User: What is the target, and where does the binder sit on it?

Reply: It is p53 and DNA damage-regulated protein 1 from Mortierellaceae, possibly just one domain of it. The site is mostly helical and rich in acidic side chains, with a hydrophobic patch where short strands and a loop meet a helix.

User: Here are the target and the starting nanobody, each numbered sequentially rather than by an antibody scheme.

Target: MELVSNLQKRELVAEDILTNKELIVDYDRRRNSNREALSKLKKELSQEKKVWVNLGDMFIKMPKENVEKMIKKDQTTLDEEIADIRETMKQKVVELEQLEGGDGSKSRAFQLKGMK

Starting nanobody: QVQLVESGGGLVQAGDSLRLSCAASGRDSVIRFSGWFRQALGKEREFVAVIRLKDDKTYYTDSVKGRFTISRDNAKNTVYLQMNSLKPEDTAVYYCARAYLFPPPFGPYEEPFAYWGQGTQVTVSS

Structure prediction before any mutation:
Amino acid sequence: MELVSNLQKRELVAEDILTNKELIVDYDRRRNSNREALSKLKKELSQEKKVWVNLGDMFIKMPKENVEKMIKKDQTTLDEEIADIRETMKQKVVELEQLEGGDGSKSRAFQLKGMK
Amino acid sequence: QVQLVESGGGLVQAGDSLRLSCAASGRDSVIRFSGWFRQALGKEREFVAVIRLKDDKTYYTDSVKGRFTISRDNAKNTVYLQMNSLKPEDTAVYYCARAYLFPPPFGPYEEPFAYWGQGTQVTVSS
Repeated sequence: MELVSNLQKRELVAEDILTNKELIVDYDRRRNSNREALSKLKKELSQEKKVWVNLGDMFIKMPKENVEKMIKKDQTTLDEEIADIRETMKQKVVELEQLEGGDGSKSRAFQLKGMK
Repeated sequence: QVQLVESGGGLVQAGDSLRLSCAASGRDSVIRFSGWFRQALGKEREFVAVIRLKDDKTYYTDSVKGRFTISRDNAKNTVYLQMNSLKPEDTAVYYCARAYLFPPPFGPYEEPFAYWGQGTQVTVSS
């Protein structure tokens, strides 16, 4: 019974690691999009006082300074969230190693090295 | 797998208060946020309030700031929305959500969220 519960725990931890990795990818895409938007606001829209923003059901014109502040705040939040997810993933990898180390398997450590 | 059940909606008069509850069952250890969204008839779903589960930091849309308070009871796995000084423009279906990702500052919100409740109607008459 302990072995069955241990195997279930390992599967759940491994799935959590993979899901967190996907979240980092999603956040990176958002950071890149934000970086491109900030560059456009600084260069191509440098003379504009207001800019159009998509709110889902309509476009609204907002002061450029406010849009820049909101995007910069989002960048700070994304950096913090990515760092927290990476720390969580490190802890999950240690947890998985401890669960696997209890039964002595070395092949799972090799599989983890191959994932990135 | 997480299931969410909202309660506490109803018909009230302008100036009244309501407290919405969102009880969660099941587990997903990757979920990082819980929140409330609302959808008025003929409108897109909009952000109302979000709480970060690791430290209870809260975020509100400007139109509810100072009137609404999001909170949670970790022991009951329940998130609350205290709505004070209700206005007719607060009339909407209110949805509880749990999410992996922080809501973006602009654009549609549906894609960042992993789990949604069925919604509870709040109607504020003048």

How is each swap judged?

Reply: It is compared with the working design, the best one so far. All structures and outcomes here are computed, with nothing measured in an experiment.

User: What does F106Y do in the first round?

Reply: It ranks worse. In the binder's CDR3, Phe106 rests against the target's Val53, Val67 and Met70. The tyrosine variant cannot be placed reliably, but a hydroxyl is plausibly unwelcome among those nonpolar side chains.

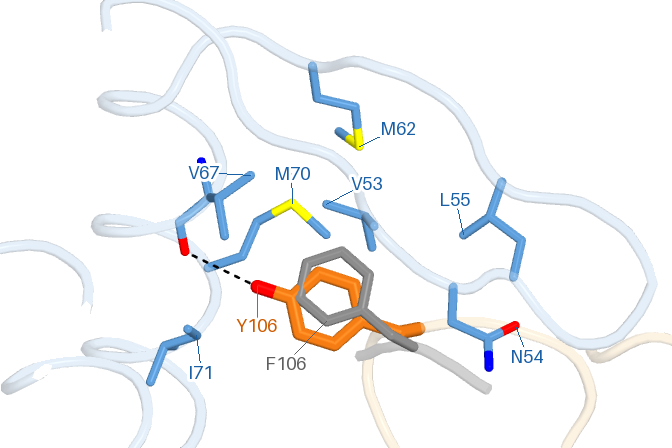
F106Y near the target's Val53, Val67 and Met70, with the old side chain gray, the new one orange and target residues blue. The close-ups each come from a single predicted structure, whose polar contacts are dashed; the description keeps to bonds found in a majority of the models.

User: How about L101Y, also in CDR3?

Reply: The variant is predicted to bind far worse. The binder's Leu101 lies against the target's Leu23 and Tyr27. With tyrosine the pose is uncertain, so a poor fit for the larger, rigid ring is only an inference.

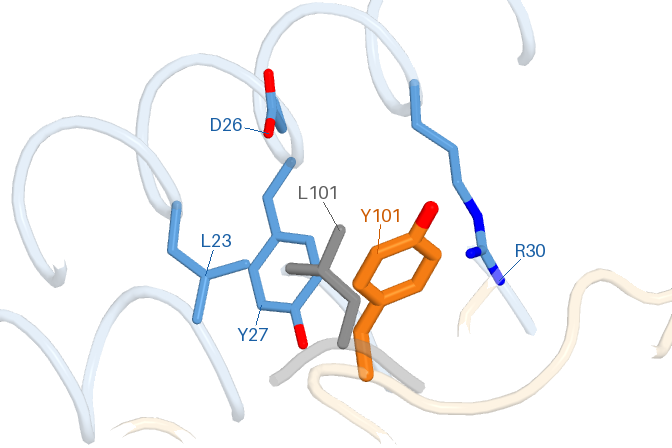
L101Y with the target's Leu23, Asp26, Tyr27 and Arg30.

User: And Y100R, next door?

Reply: This swap is predicted to impair binding. Tyr100 contacts the target's Leu23, while the arginine variant has no dependable placement, which leaves the cause open. The starting nanobody remains the working design.

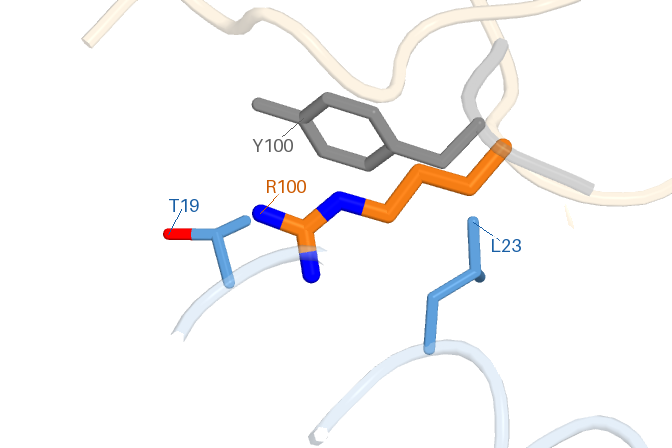
Y100R beside the target's Thr19 and Leu23.

User: What happens with G107F?

Reply: The modelled interaction gets much weaker. Gly107 in CDR3 forms a backbone-to-backbone hydrogen bond with the target's Asn54, in a strand. The variant's position is unclear, but glycine may allow a close approach or backbone shape that phenylalanine cannot.

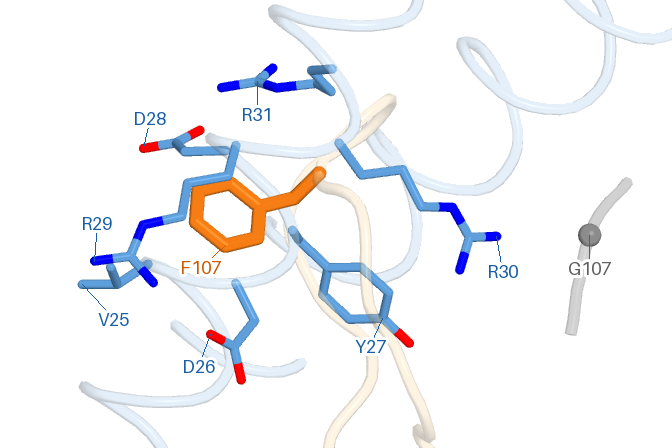
G107F laid onto the earlier design's pose, with target residues Val25 through Arg31.

User: What about L101E?

Reply: It ranks far worse and yields no trustworthy pose. Glutamate puts a charge where leucine meets the target's Leu23 and Tyr27, and the nearby Asp26 could repel it.

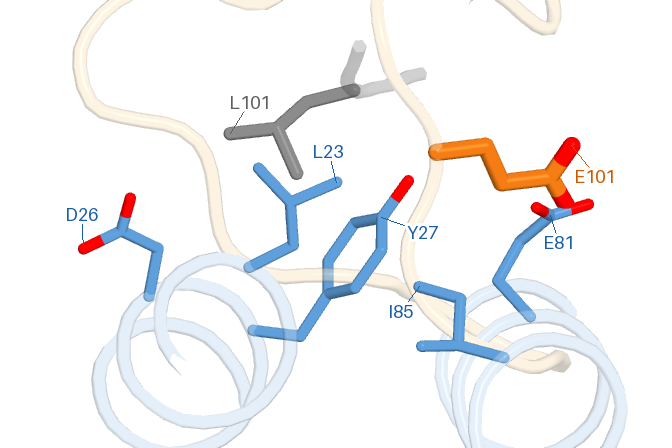
L101E laid onto the earlier design's pose, with target residues including Leu23, Asp26 and Tyr27.

User: How does F102P fare?

Reply: It is predicted to improve binding and joins the working design. Phe102 in CDR3 touches the target's Thr77 and hydrogen-bonds through its backbone to Tyr27 and Arg30. Proline keeps the Arg30 bond and nestles against Tyr27, Thr77 and Leu78, while the binder's Tyr100 picks up a backbone hydrogen bond to Tyr27.

The binder's Val30 also reaches the target's Asn20, and Leu101 leaves Leu23 to lie against Asp26 and Tyr27. Proline's compact ring probably suits the space between the helices and may stiffen the loop.

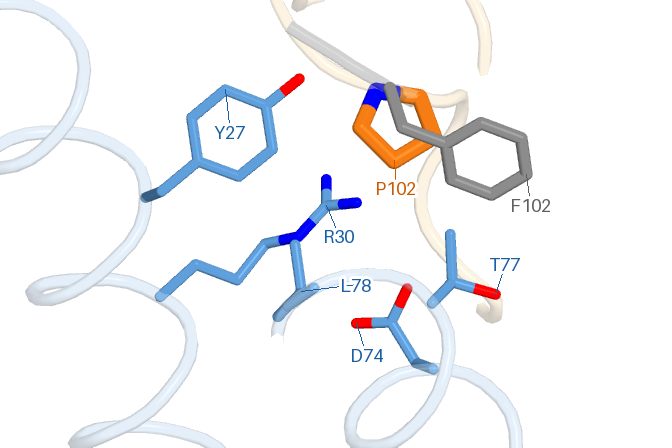
F102P among the target's Tyr27, Arg30, Thr77 and Leu78.

User: With that proline in place, what does L101W do?

Reply: The variant is expected to be a much weaker binder. Tryptophan contacts the target's Leu23 and Tyr27 instead of Asp26 and Tyr27. Elsewhere, the binder's Arg27 reaches the target's Leu12, and Pro103 gains a backbone hydrogen bond to Arg30. These contacts do not explain the drop, though tyrosine's result also suggests that aromatic rings fit poorly here.

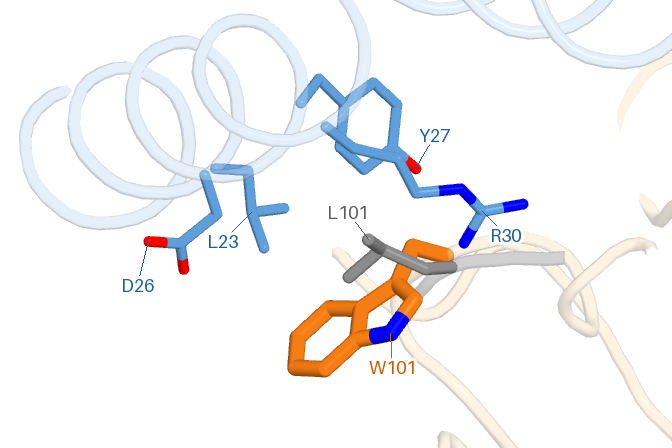
L101W with the target's Leu23, Asp26, Tyr27 and Arg30.

User: And P108V, further along CDR3?

Reply: It ranks far worse. Pro108 only grazes the target's Leu55 and Gly56, and valine makes no lasting contact. The binder's Leu101 also loses its contact with Asp26, so this proline may matter mainly by shaping the loop.

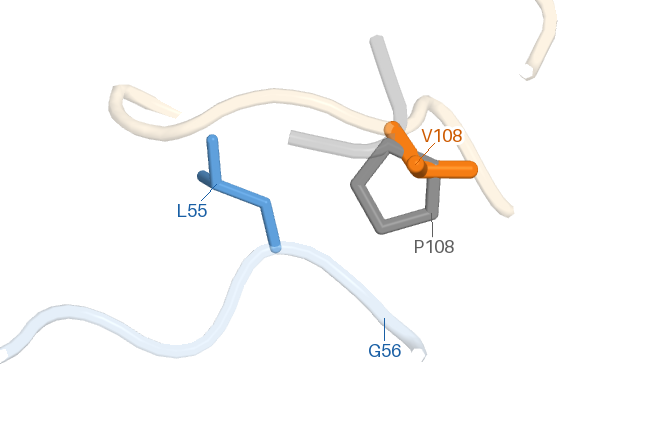
P108V near the target's Leu55 and Gly56.

User: What does Y100R do on the current working design?

Reply: Here the modelled interaction gets stronger, and Arg100 is carried forward. Like tyrosine, it touches the target's Leu23 and hydrogen-bonds through its backbone to Tyr27. Further along, the binder's Gly107 regains its backbone bond with Asn54 and Pro108 settles against Gly56, although Phe106 loses contact with Leu55 and Met62.

Arginine forms no salt bridge, so the reason is uncertain. The same swap ranks worse without F102P, which suggests that its value depends on how the loop sits.

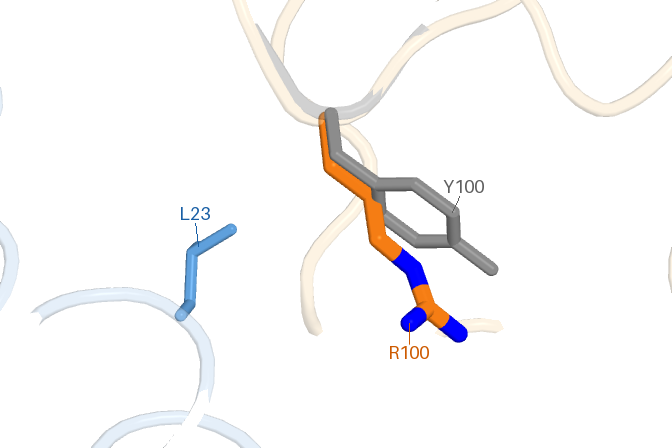
Y100R beside the target's Leu23.

User: What comes of L101M?

Reply: It ranks about the same, so leucine stays. Methionine keeps the contacts with the target's Asp26 and Tyr27 and adds Arg30. A flexible, nonpolar chain of similar size seems acceptable, but the extra contact brings no predicted benefit.

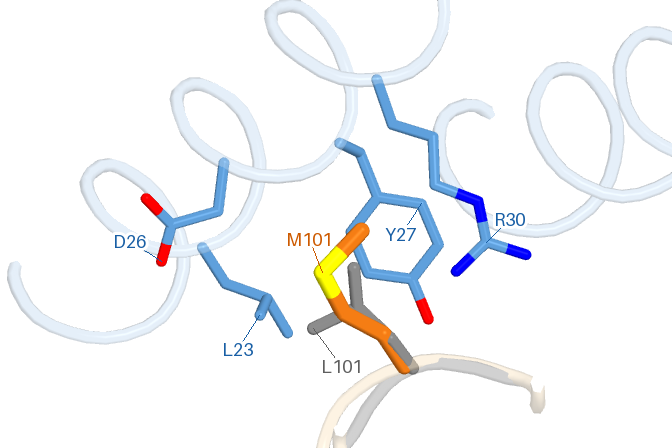
L101M with the target's Leu23, Asp26, Tyr27 and Arg30.

User: How about R52E, in CDR2?

Reply: It is predicted to impair binding severely. Arg52 forms salt bridges with the target's Glu80 and Glu81, whereas glutamate sets a negative charge next to Glu81. Repulsion probably unsettles the neighbours too, since the binder's Arg32 loses its salt bridge to Asp84, Phe33 leaves Glu81, and Lys54 leaves Asp84.

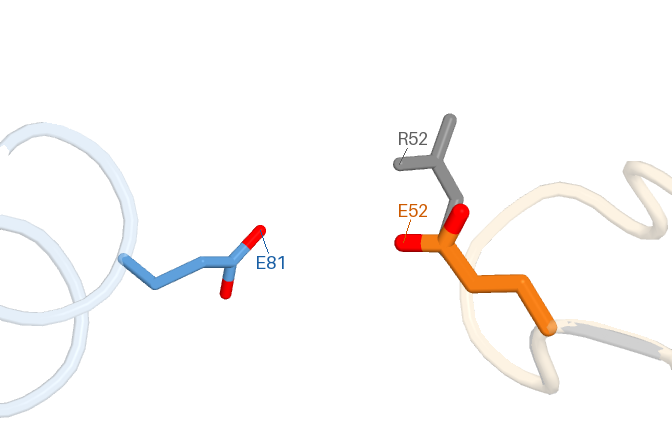
R52E near the target's Glu81, with the old binder laid onto the new pose.

User: Back in CDR3, what about P104G?

Reply: The variant is predicted to bind far worse. Both proline and glycine merely brush the target's Arg30, so the changes lie elsewhere. The binder's Leu101 gains contact with Arg30, but the Arg52 salt bridge to Glu80, the Gly107 bond to Asn54 and the Pro108 contact with Gly56 all disappear. Glycine's flexibility likely loosens a loop that proline holds in shape.

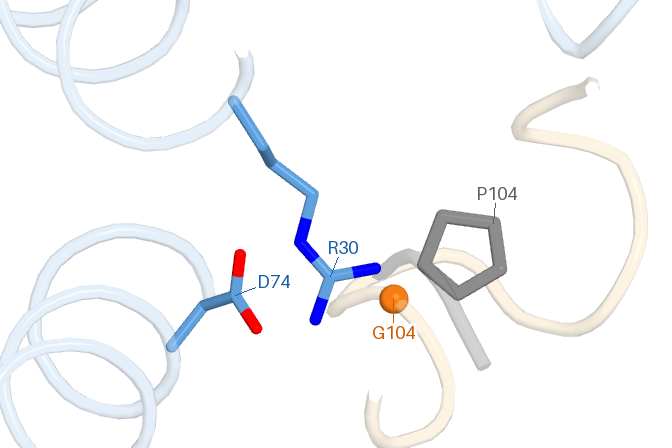
P104G near the target's Arg30 and Asp74.

User: And P102N?

Reply: The modelled interaction becomes much weaker. Pro102 fits among the target's Tyr27, Arg30, Thr77 and Leu78, with its backbone bonded to Arg30. The asparagine variant has no reliable placement. Like phenylalanine it lacks proline's backbone constraint, and it also offers a polar amide to largely nonpolar surfaces.

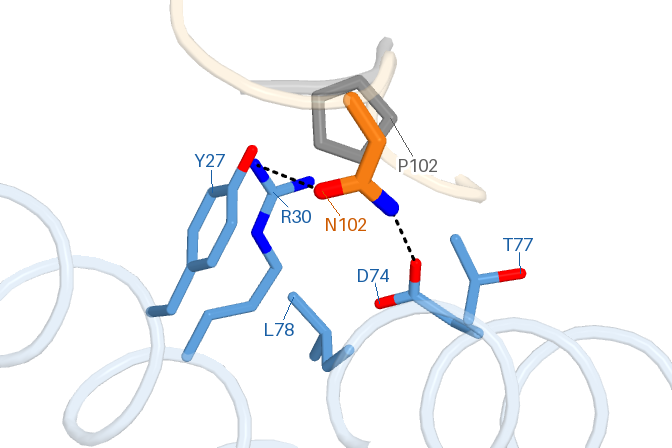
P102N among the target's Tyr27, Arg30, Thr77 and Leu78.

User: What does R32T do in CDR1?

Reply: It ranks far worse. Arg32 forms salt bridges with the target's Glu81 and Asp84 and leans on Ile85. The variant's pose is uncertain, but short, neutral threonine offers neither the reach nor the charge for those pairings.

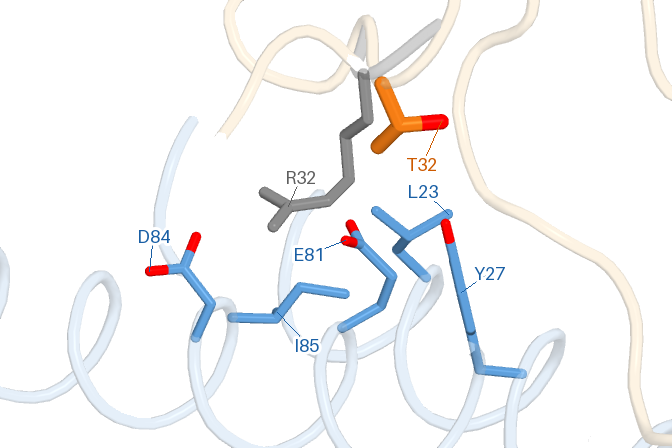
R32T laid onto the earlier design's pose, with target residues including Glu81, Asp84 and Ile85.

User: What about K54R, in CDR2?

Reply: This variant is expected to be a stronger binder and becomes the working design. At this stage Lys54 simply rests against the target's Asp84. Arginine keeps that contact and also lies against Glu81, forming a salt bridge with it, while the binder's Arg52 draws up against Glu81 too. The charge is unchanged, so arginine's reach and broad guanidinium group probably account for the gain.

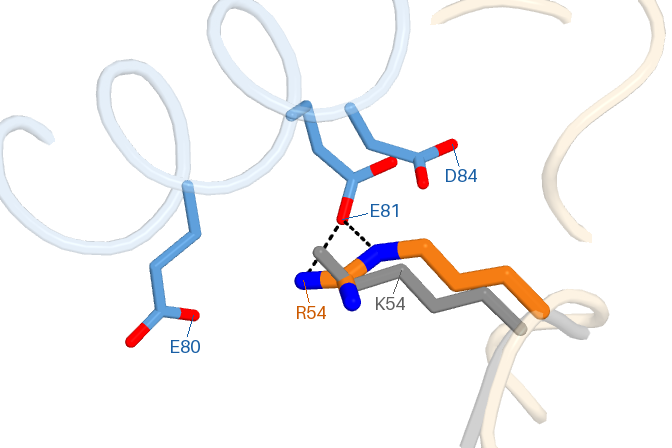
K54R with the target's Glu80, Glu81 and Asp84.

User: And F33R, in CDR1?

Reply: It is predicted to bind much worse. Phe33 lies against the target's Glu81, and arginine replaces that contact with a salt bridge. However, the binder's Arg54 switches its salt bridge from Glu81 to Asp84, and Arg52 no longer nestles against Glu81. The arginines may be competing for the same carboxylate, and the ring's packing is lost as well.

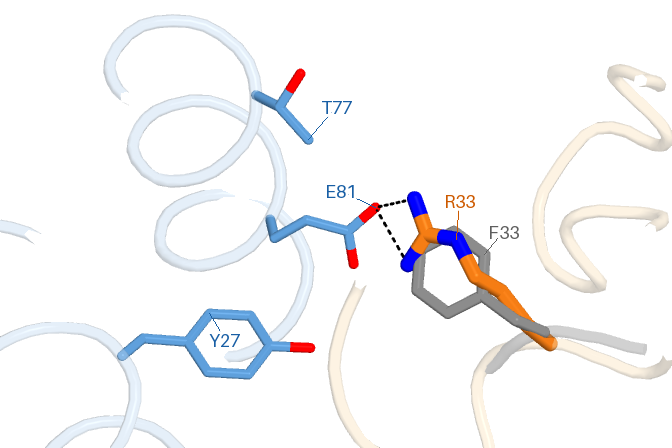
F33R with the target's Tyr27, Thr77 and Glu81.

User: How does L101P do?

Reply: It ranks far worse, and the variant cannot be positioned with confidence. Proline may fail to cover the target's Asp26 and Tyr27 as leucine does, or it may bend the backbone awkwardly just before Pro102.

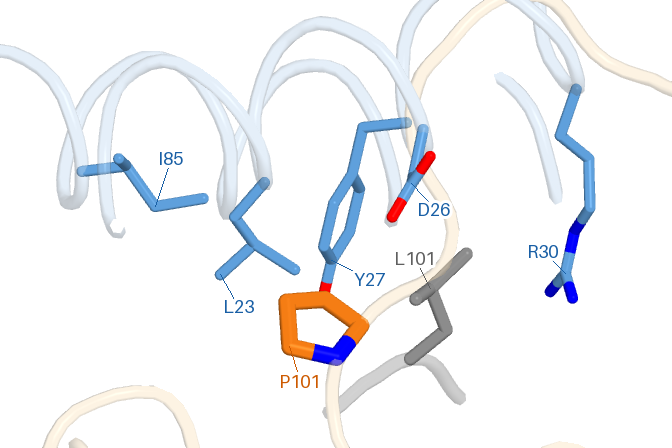
L101P laid onto the earlier design's pose, with target residues including Asp26, Tyr27 and Arg30.

User: Which design comes out best overall?

Reply: The one carrying K54R+Y100R+F102P. It ranks far better than the starting nanobody, and its interface is predicted with confidence.

Final nanobody: QVQLVESGGGLVQAGDSLRLSCAASGRDSVIRFSGWFRQALGKEREFVAVIRLRDDKTYYTDSVKGRFTISRDNAKNTVYLQMNSLKPEDTAVYYCARARLPPPPFGPYEEPFAYWGQGTQVTVSS

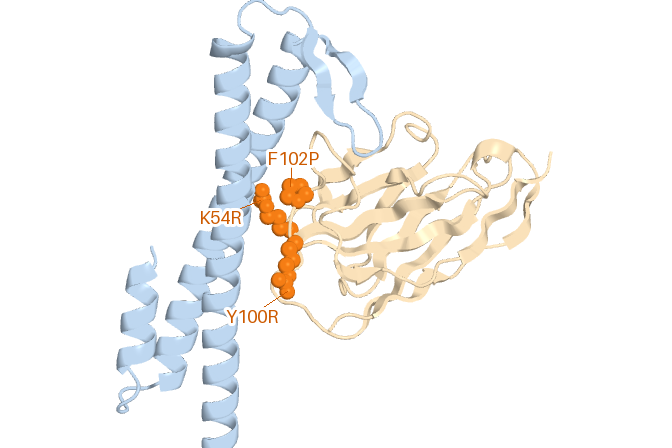
The whole final complex, with the target pale blue, the binder pale orange and the side chains that differ from the start as orange spheres.

User: So what does this target want from a binder?

Reply: The predictions favor positive charge facing the target's Glu80, Glu81 and Asp84, supplied by arginines at binder positions 32, 52 and 54. Phenylalanine is preferred at 33, where a further arginine appears to disturb that network.

Against the target's Leu23, Asp26, Tyr27 and Arg30, they favor leucine or methionine at binder position 101 and proline at 102, with arginine at 100 once that proline is present. Binder position 106 suits phenylalanine, which in the final model covers the target's Val53, Leu55, Met62, Val67, Met70 and Ile71. Glycine at 107 keeps the backbone bond to the target's Asn54, and prolines at 104 and 108 seem to support the loop despite little direct contact.

The predictions argue against removing or reversing the charges facing the acidic patch, an aromatic, glutamate or proline at 101, asparagine at 102, a hydroxyl at 106, bulk at 107, and a looser CDR3 backbone.